Q: An aspartate on a helix of bacterial N-acetylglutamate synthase sits amid this nanobody's binding site. What surrounds it, given these sequences?

Target: MNIADLDEAASVHSLAFPRQTHSYEWLECSLSASPRFLCFVVEEECSVIGYIVWMQKSGFRPEAVLELEQLAVLPNRQGKGVGKNLIENSLPLVKEQLAKQGSTLKHVLVTTRADNVAQRLYRSTLGAEIEATISNLYSSDEVLMIARNVNGVSQCGYTGIGCKPPSNEKAER

Starting nanobody: QLQLVESGGGLVQAGGSMRLSCAASRNIINLYLGWHRQAPGKQRELVAKISDGGIGYADSVKGRFTISRDNTKNTVYLQMNSLKVEDTAVYYCAAFDPEIHRKYWGQGTQVTVSS

Computed backbone of the complex, before any changes:
């Protein structure tokens, strides 16, 4: 994600999270806070259709714990594997960025609604499991999911069969 | 449906000034607006924008170019000062509707800066 992506990424945010406001400012703050935040977009036909935001949770450490802070896909593009592609294609790049700083990725945290089907996505892509339930955090119960020791999770290589990065993925920030 | 028509391009001497205009076929008040350019053999790049984030410029044009809009005329402008040979490109007007997630492009206007 770069500055040229912000208007379209903010539109994705606004449409995916209709109860939230200030979509542009929200994403601009995250983009400007690199390398604490790492932001990626996925494009289709030269248009941004989704984004993912990774955040340093533990601070800058040899064994880092990150949060998958946001994952958003245009409502009319949901249920088509875009979210899976965002996670699977950005995670190797996140690990590369951490390694440049002398860090390895230990755990990934993600919070989602207790009734959200996205739990299946986080389980299948990250190996995340429910660690805790937080009662009535925003508008309902939330679950905290943890993917433990993800440094040992098999990564699709760019030369491997069965893994396909997005064809027009933009440079990370 | 939105149509965008650029005008004001042409030949200009280095160090000169030029003003591009882009007429929209309807109200632009809720749209994000911008100018992009494409030099021969290069990718299209953002030059200037007006959005919810305010006004932004590419580093290569900061201090020389000014984007503005007139909502009563449904028009967006690019004032280009201190022009360089490197500014030679086709300039495209762009509009983005964030509520329906749709981008619109003009057909472009040629700007040629001679030394």
């Amino acid at each position: 994600m770069n500055i040229a992506d912000l208007d379209e990424a903010a539109s994705v945010h606004s449409l995916a999270f209709p109860r939230q406001t200030h979509s542009y400012e929200w994403l601009e703050c995250s983009l400007s806070a690199s390398p604490r935040f790492l932001c990626f977009v996925v494009e289709e036909e030269c248009s941004v259709i989704g984004y993912i935001v990774w955040m340093q949770k533990s601070g800058f450490r040899p064994e880092a714990v990150l949060e998958l802070e946001q994952l958003a896909v245009l409502p009319n593009r949901q249920g088509k594997g875009v979210g899976k592609n965002l996670i699977e294609n950005s995670l190797p790049l996140v690990k590369e960025q951490l390694a440049k700083q002398g860090s390895t990725l230990k755990h990934v945290l993600v919070t989602t609604r207790a009734d959200n089907v996205a739990q299946r996505l986080y389980r299948s892509t990250l190996g995340a499991e429910i660690e805790a339930t937080i009662s009535n955090l925003y508008s309902s119960d939330e679950v905290l999911m943890i993917a433990r020791n993800v440094n040992g999770v098999s990564q699709c290589g760019y030369t491997g069969i069965g893994c396909k990065p997005p064809s027009n993925e933009k440079a990370e920030r | 449906q939105l149509q965008l028509v650029e005008s004001g391009g042409g030949l200009v001497q280095a160090g000169g000034s030029m003003r591009l205009s882009c007429a929209a076929s309807r109200n632009i008040i809720n749209l994000y607006l911008g100018w992009h350019r494409q030099a021969p053999g290069k990718q299209r790049e953002l030059v200037a924008k007006i959005s919810d984030g305010g006004i932004g410029y590419a580093d290569s044009v900061k201090g020389r170019f000014t984007i503005s809009r007139d909502n009563t005329k449904n028009t967006v402008y690019l004032q280009m000062n201190s022009l360089k040979v490197e500014d030679t490109a086709v300039y495209y007007c762009a509009a983005f509707d964030p509520e329906i997630h749709r981008k619109y492009w003009g057909q472009g206007t040629q700007v040629t800066v001679s030394s």

A: That is target D7, met by binder Y32, K49, S51 and F96. The binder's CDR3 loop also reaches target E8 and S11. Numbering runs sequentially along each chain, not by an antibody scheme. All structures and binding verdicts here come from computation, not measurement.

Q: One mutant combines P98L and H101V in CDR3. Binder P98 makes a backbone hydrogen bond to target S11. H101 rests against target E8, S11 and L74, hydrogen-bonding to S11 and the V48 backbone. True or false: this mutant would outperform the start.

A: False, it is predicted to do far worse, with no reliable pose. Losing histidine's polar contacts may matter, but the substitutions' effects cannot be separated.

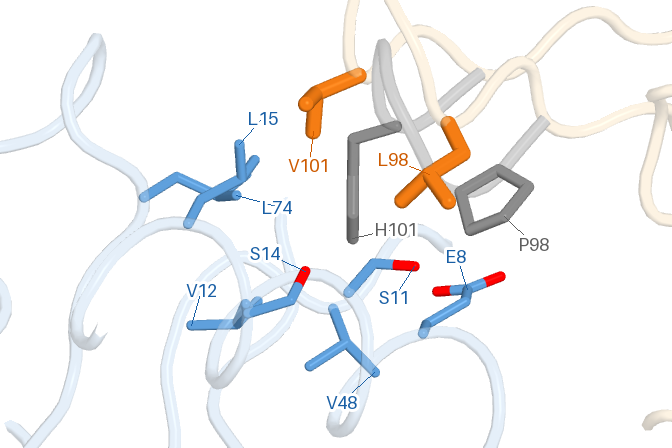
Binder P98L and H101V near target S11, V48 and L74, with old side chains gray, new ones orange and target residues blue. The close-ups each come from a single predicted structure, whose polar contacts are dashed; the text follows the consensus of the predictions, so the two can differ.

Q: Is H101Y alone, changing the ring beside target S11 and V48, an upgrade?

A: No, it's a steep predicted downgrade, and the binder's placement is uncertain. Tyrosine may be too large for histidine's niche.

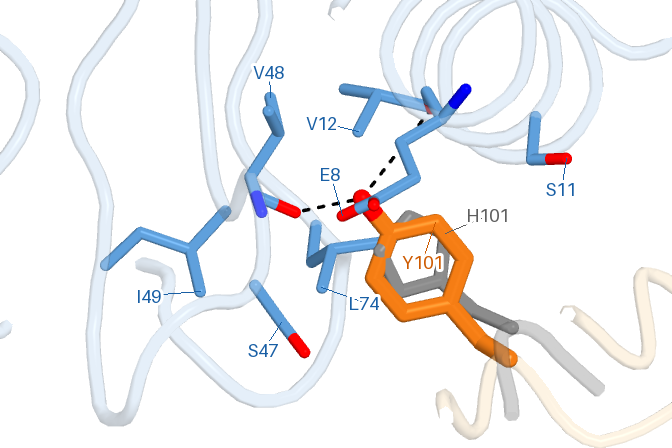
Binder H101Y beside target E8, S11, V48 and L74.

Q: Binder F96, in CDR3, lies against target D7, E8 and S11. Any binding benefit from F96N?

A: None, it's a predicted liability. No trustworthy pose emerges, but a small amide probably cannot cover the helix as the ring does.

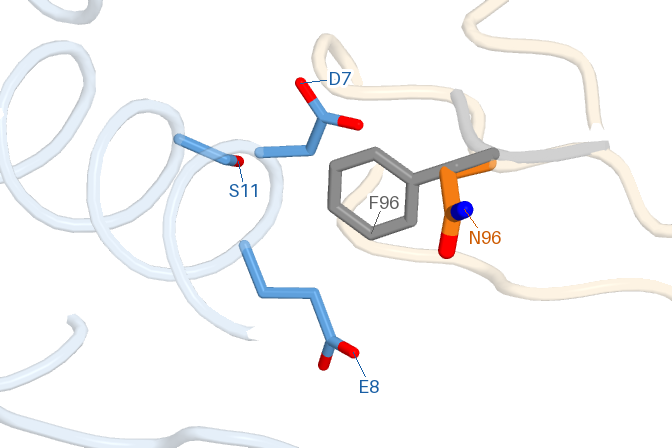
Binder F96N, overlaid on the earlier design's pose, with target D7, E8 and S11.

Q: Binder D52, in CDR2, grazes target Y24 and E25, while H101 bonds to target S11 and V48. Does D52P with H101L improve complementarity?

A: No, predicted binding worsens sharply, leaving no dependable pose. Leucine's side chain cannot hydrogen-bond, and proline may strain CDR2; either could contribute.

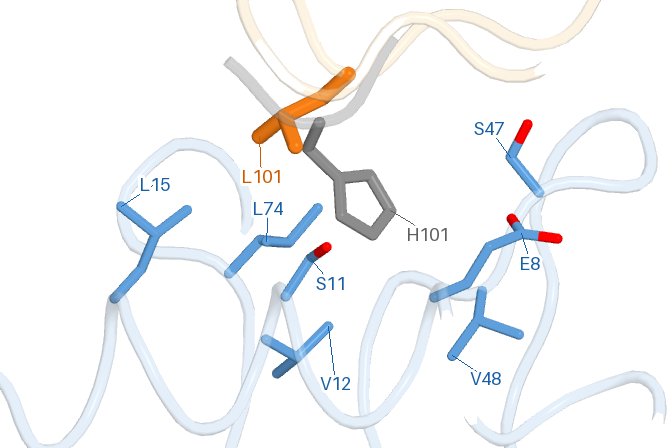
Binder H101L among target E8, S11, L15 and V48.

Q: Binder G53 skims target Y24, and K103 in CDR3 leans on target E8, forming a salt bridge. True or false: G53T with K103R would beat the incumbent, still the starting design.

A: False, it is expected to underperform. T53 only brushes target Y24 and E25. R103 keeps the salt bridge without the packing, and binder S51 loses its hydrogen bond to target D7. Those losses may explain the drop, though neither substitution is isolated.

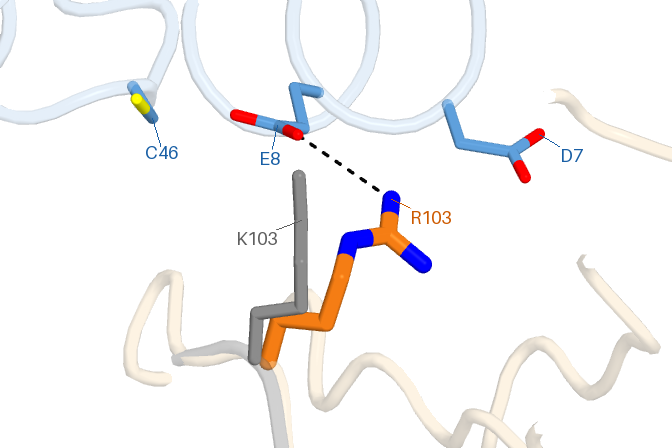
Binder K103R with target D7, E8 and C46.

Q: P98Q with K103H changes the proline bonded to target S11 and the lysine paired with target E8. Is that an upgrade?

A: No, it's a large predicted downgrade, without a credible pose. Proline's rigidity may help shape CDR3, but a paired change cannot establish that.

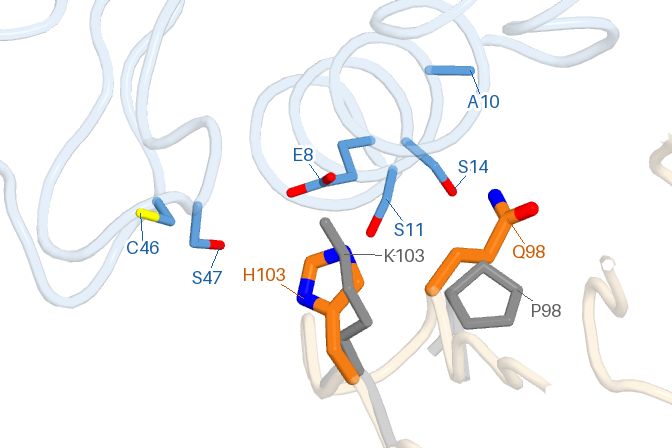
Binder P98Q and K103H, overlaid on the earlier design's pose, near target E8, S11 and C46.

Q: Binder K49, in CDR2, forms a salt bridge with target D7 and a hydrogen bond with Y24. Any benefit from K49R?

A: No benefit and no harm are predicted. Arginine keeps the bond to target Y24 and lies against that residue, perhaps offsetting the lost salt bridge. K49 stays.

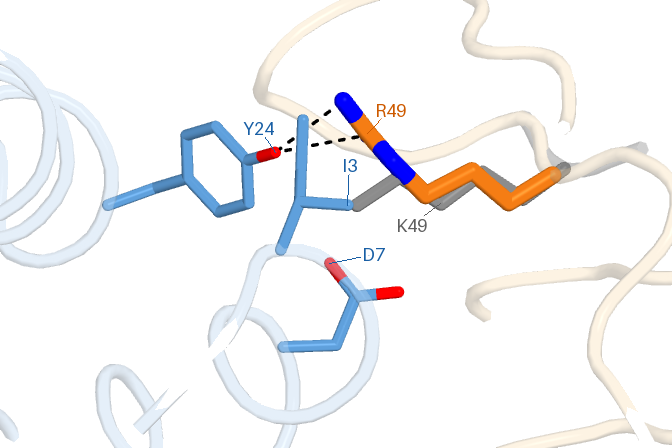
Binder K49R with target I3, D7 and Y24.

Q: Binder D52 and G53 both just reach target Y24, with D52 also skimming E25. Does D52E with G53H improve complementarity?

A: Yes, predicted binding improves, and this mutant becomes the incumbent. H53 settles against target Y24, while E52 makes no lasting contact. Ring packing is a plausible reason, although the credit belongs to the pair.

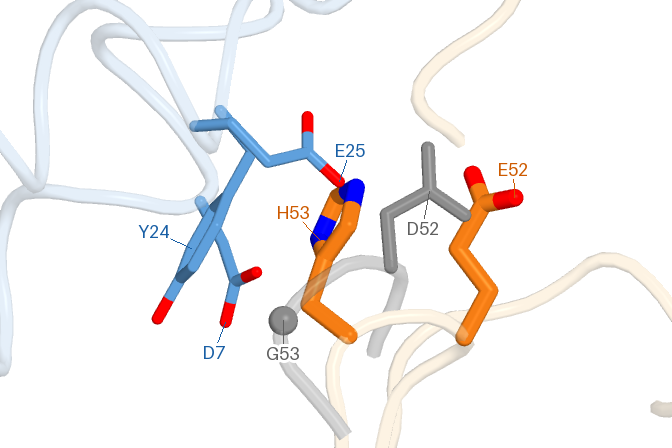
Binder D52E and G53H near target D7, Y24 and E25.

Q: Binder Y32, in CDR1, presses on target D7. True or false: adding Y32V would outperform the new incumbent.

A: True, by a wide predicted margin, so it carries forward. Valine still touches target D7, while binder L46 loses contact with target A4 and binder K49 loses its bond to target Y24. These contacts don't explain the gain; perhaps the smaller side chain relieves crowding.

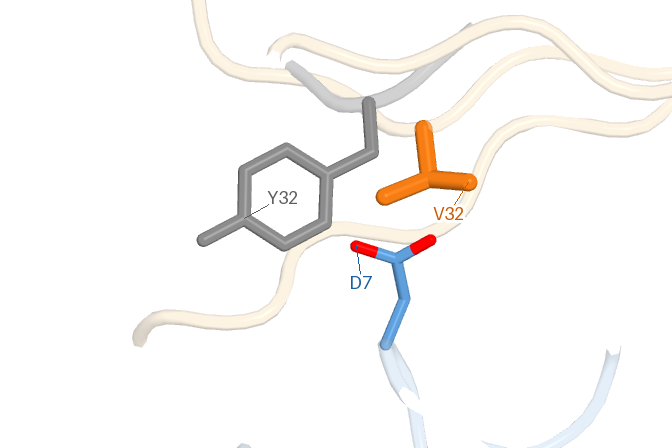
Binder Y32V beside target D7.

Q: Binder K103 now pairs with target E8 and hydrogen-bonds to the C46 backbone. Is K103H alone an upgrade?

A: No, it's a predicted sideways move, so lysine stays. H103 nestles against target E8 and hydrogen-bonds to E8 and S47, and binder H101 also gains a bond to S47. The new polar contacts seem to compensate for the old.

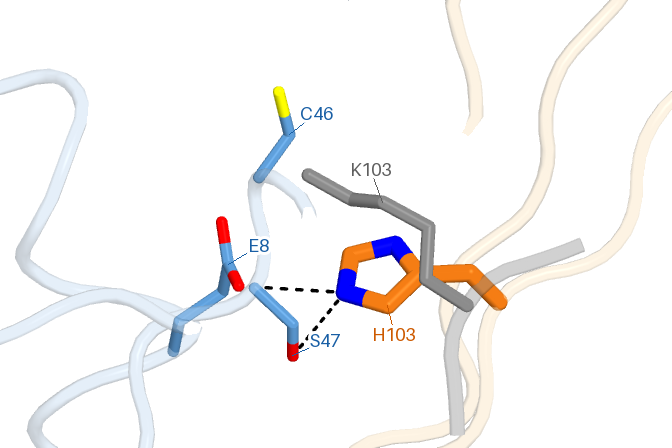
Binder K103H with target E8, C46 and S47.

Q: Binder G56, in CDR2, has no consistent contact with the target. Any benefit from G56V?

A: Yes, a predicted benefit, and V56 joins the incumbent. It sits against target I3 and A4, probably burying nonpolar surface that glycine leaves uncovered.

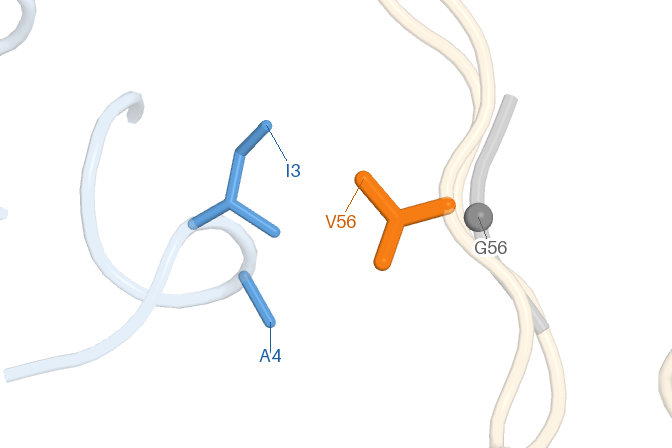
Binder G56V beside target I3 and A4.

Q: In this incumbent, binder H53 lies against target Y24 and also hydrogen-bonds to D7. Does H53L improve complementarity?

A: No, modelled binding worsens greatly. Leucine still meets target Y24, but neither it nor binder S51 bonds to D7, and binder framework residue W105 loses touch with target C46. Packing alone apparently cannot replace a polar partner for the aspartate.

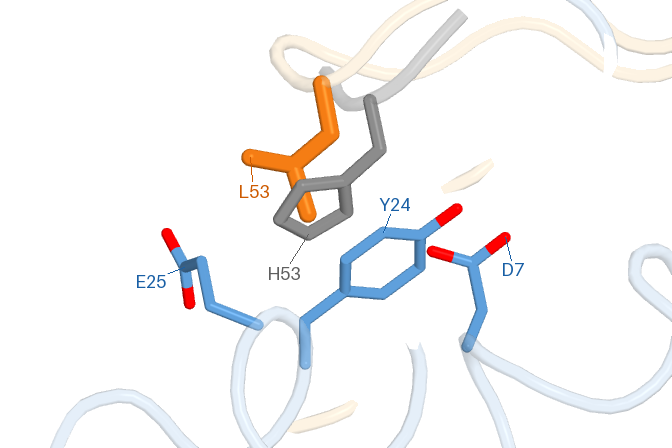
Binder H53L with target D7, Y24 and E25.

Q: Binder E99, in CDR3, makes glancing contact with target L15. True or false: E99I would outperform the incumbent.

A: False, the two are predicted to tie, and E99 stays. Isoleucine likewise only grazes target L15, so this position seems too peripheral for added hydrophobicity to help.

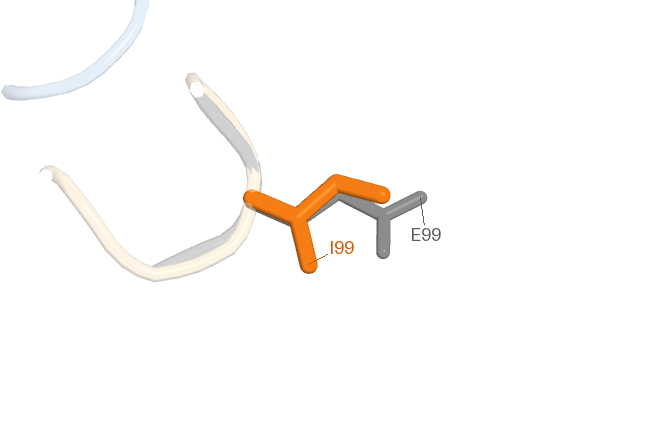
Binder E99I, with no target residue near enough to draw.

Q: Binder H101 now touches target E8, S11, L15 and L74, still bonding to S11 and the V48 backbone. Is H101L alone an upgrade?

A: No, it's a severe predicted downgrade. Leucine retains only the packing against target S11 and L15, and binder P98 loses its backbone bond to S11. A bulky nonpolar group may cover polar atoms without satisfying them.

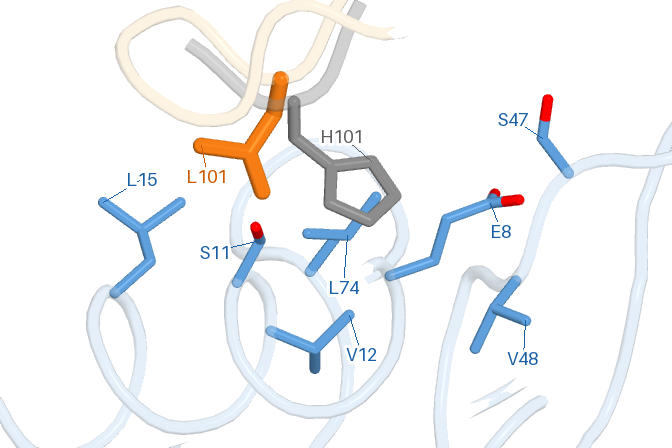
Binder H101L amid target S11, L15, V48 and L74.

Q: Any benefit from H101S, replacing the same histidine and its bonds to target S11 and V48?

A: Neither benefit nor harm is predicted, so H101 stays. Serine touches only target L74, and contacts alone don't explain the tie. Histidine's bonds appear dispensable here: a small polar residue may leave room for water, whereas leucine or tyrosine may fit badly.

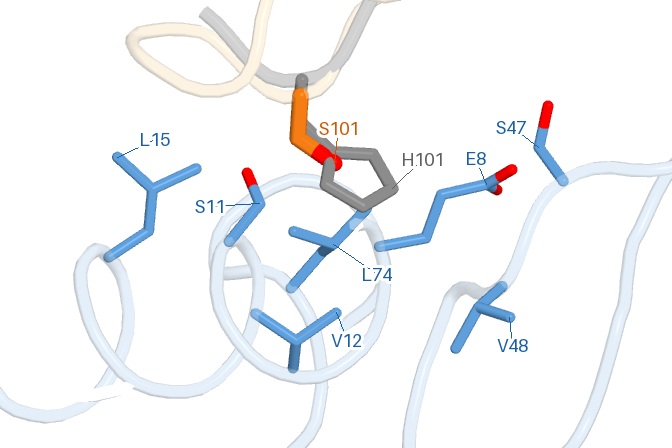
Binder H101S amid target E8, S11, V48 and L74.

Q: Which design ranks best overall?

A: The one carrying Y32V, D52E, G53H and G56V. It has a confidently modelled interface and is predicted to bind far better than the start.

Its sequence: QLQLVESGGGLVQAGGSMRLSCAASRNIINLVLGWHRQAPGKQRELVAKISEHGIVYADSVKGRFTISRDNTKNTVYLQMNSLKVEDTAVYYCAAFDPEIHRKYWGQGTQVTVSS

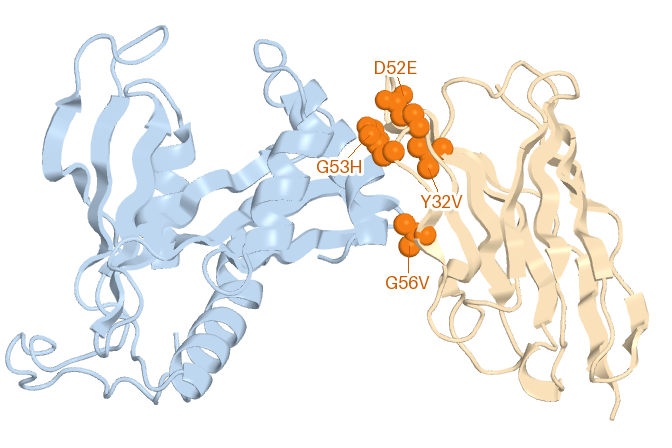
The whole final complex, with the target pale blue, the binder pale orange and side chains differing from the start as orange spheres.

Q: What does this target want from a binder?

A: Around target D7, the predictions favor hydrogen-bonding partners, binder S51 and H53, with compact valine rather than tyrosine at 32. H53 also covers target Y24, while a small hydrophobic residue at binder 56 suits target I3 and A4. Binder K49 ends up bonded to the target's A4 backbone.

In CDR3, they favor aromatic F96 against target E8 and S11, with P98 keeping its backbone bond to S11. Binder 103 suits a polar partner for target E8, lysine or histidine, and nearby W105 rests on target C46. At binder 101, histidine or serine serves about equally.

They disfavor leucine at binder 53, asparagine at 96, and leucine or tyrosine at 101. Replacing P98 also looks risky, though that evidence comes only from paired substitutions. Added hydrophobic bulk is favored where it meets nonpolar target surface, and disfavored where it displaces a hydrogen-bonding histidine.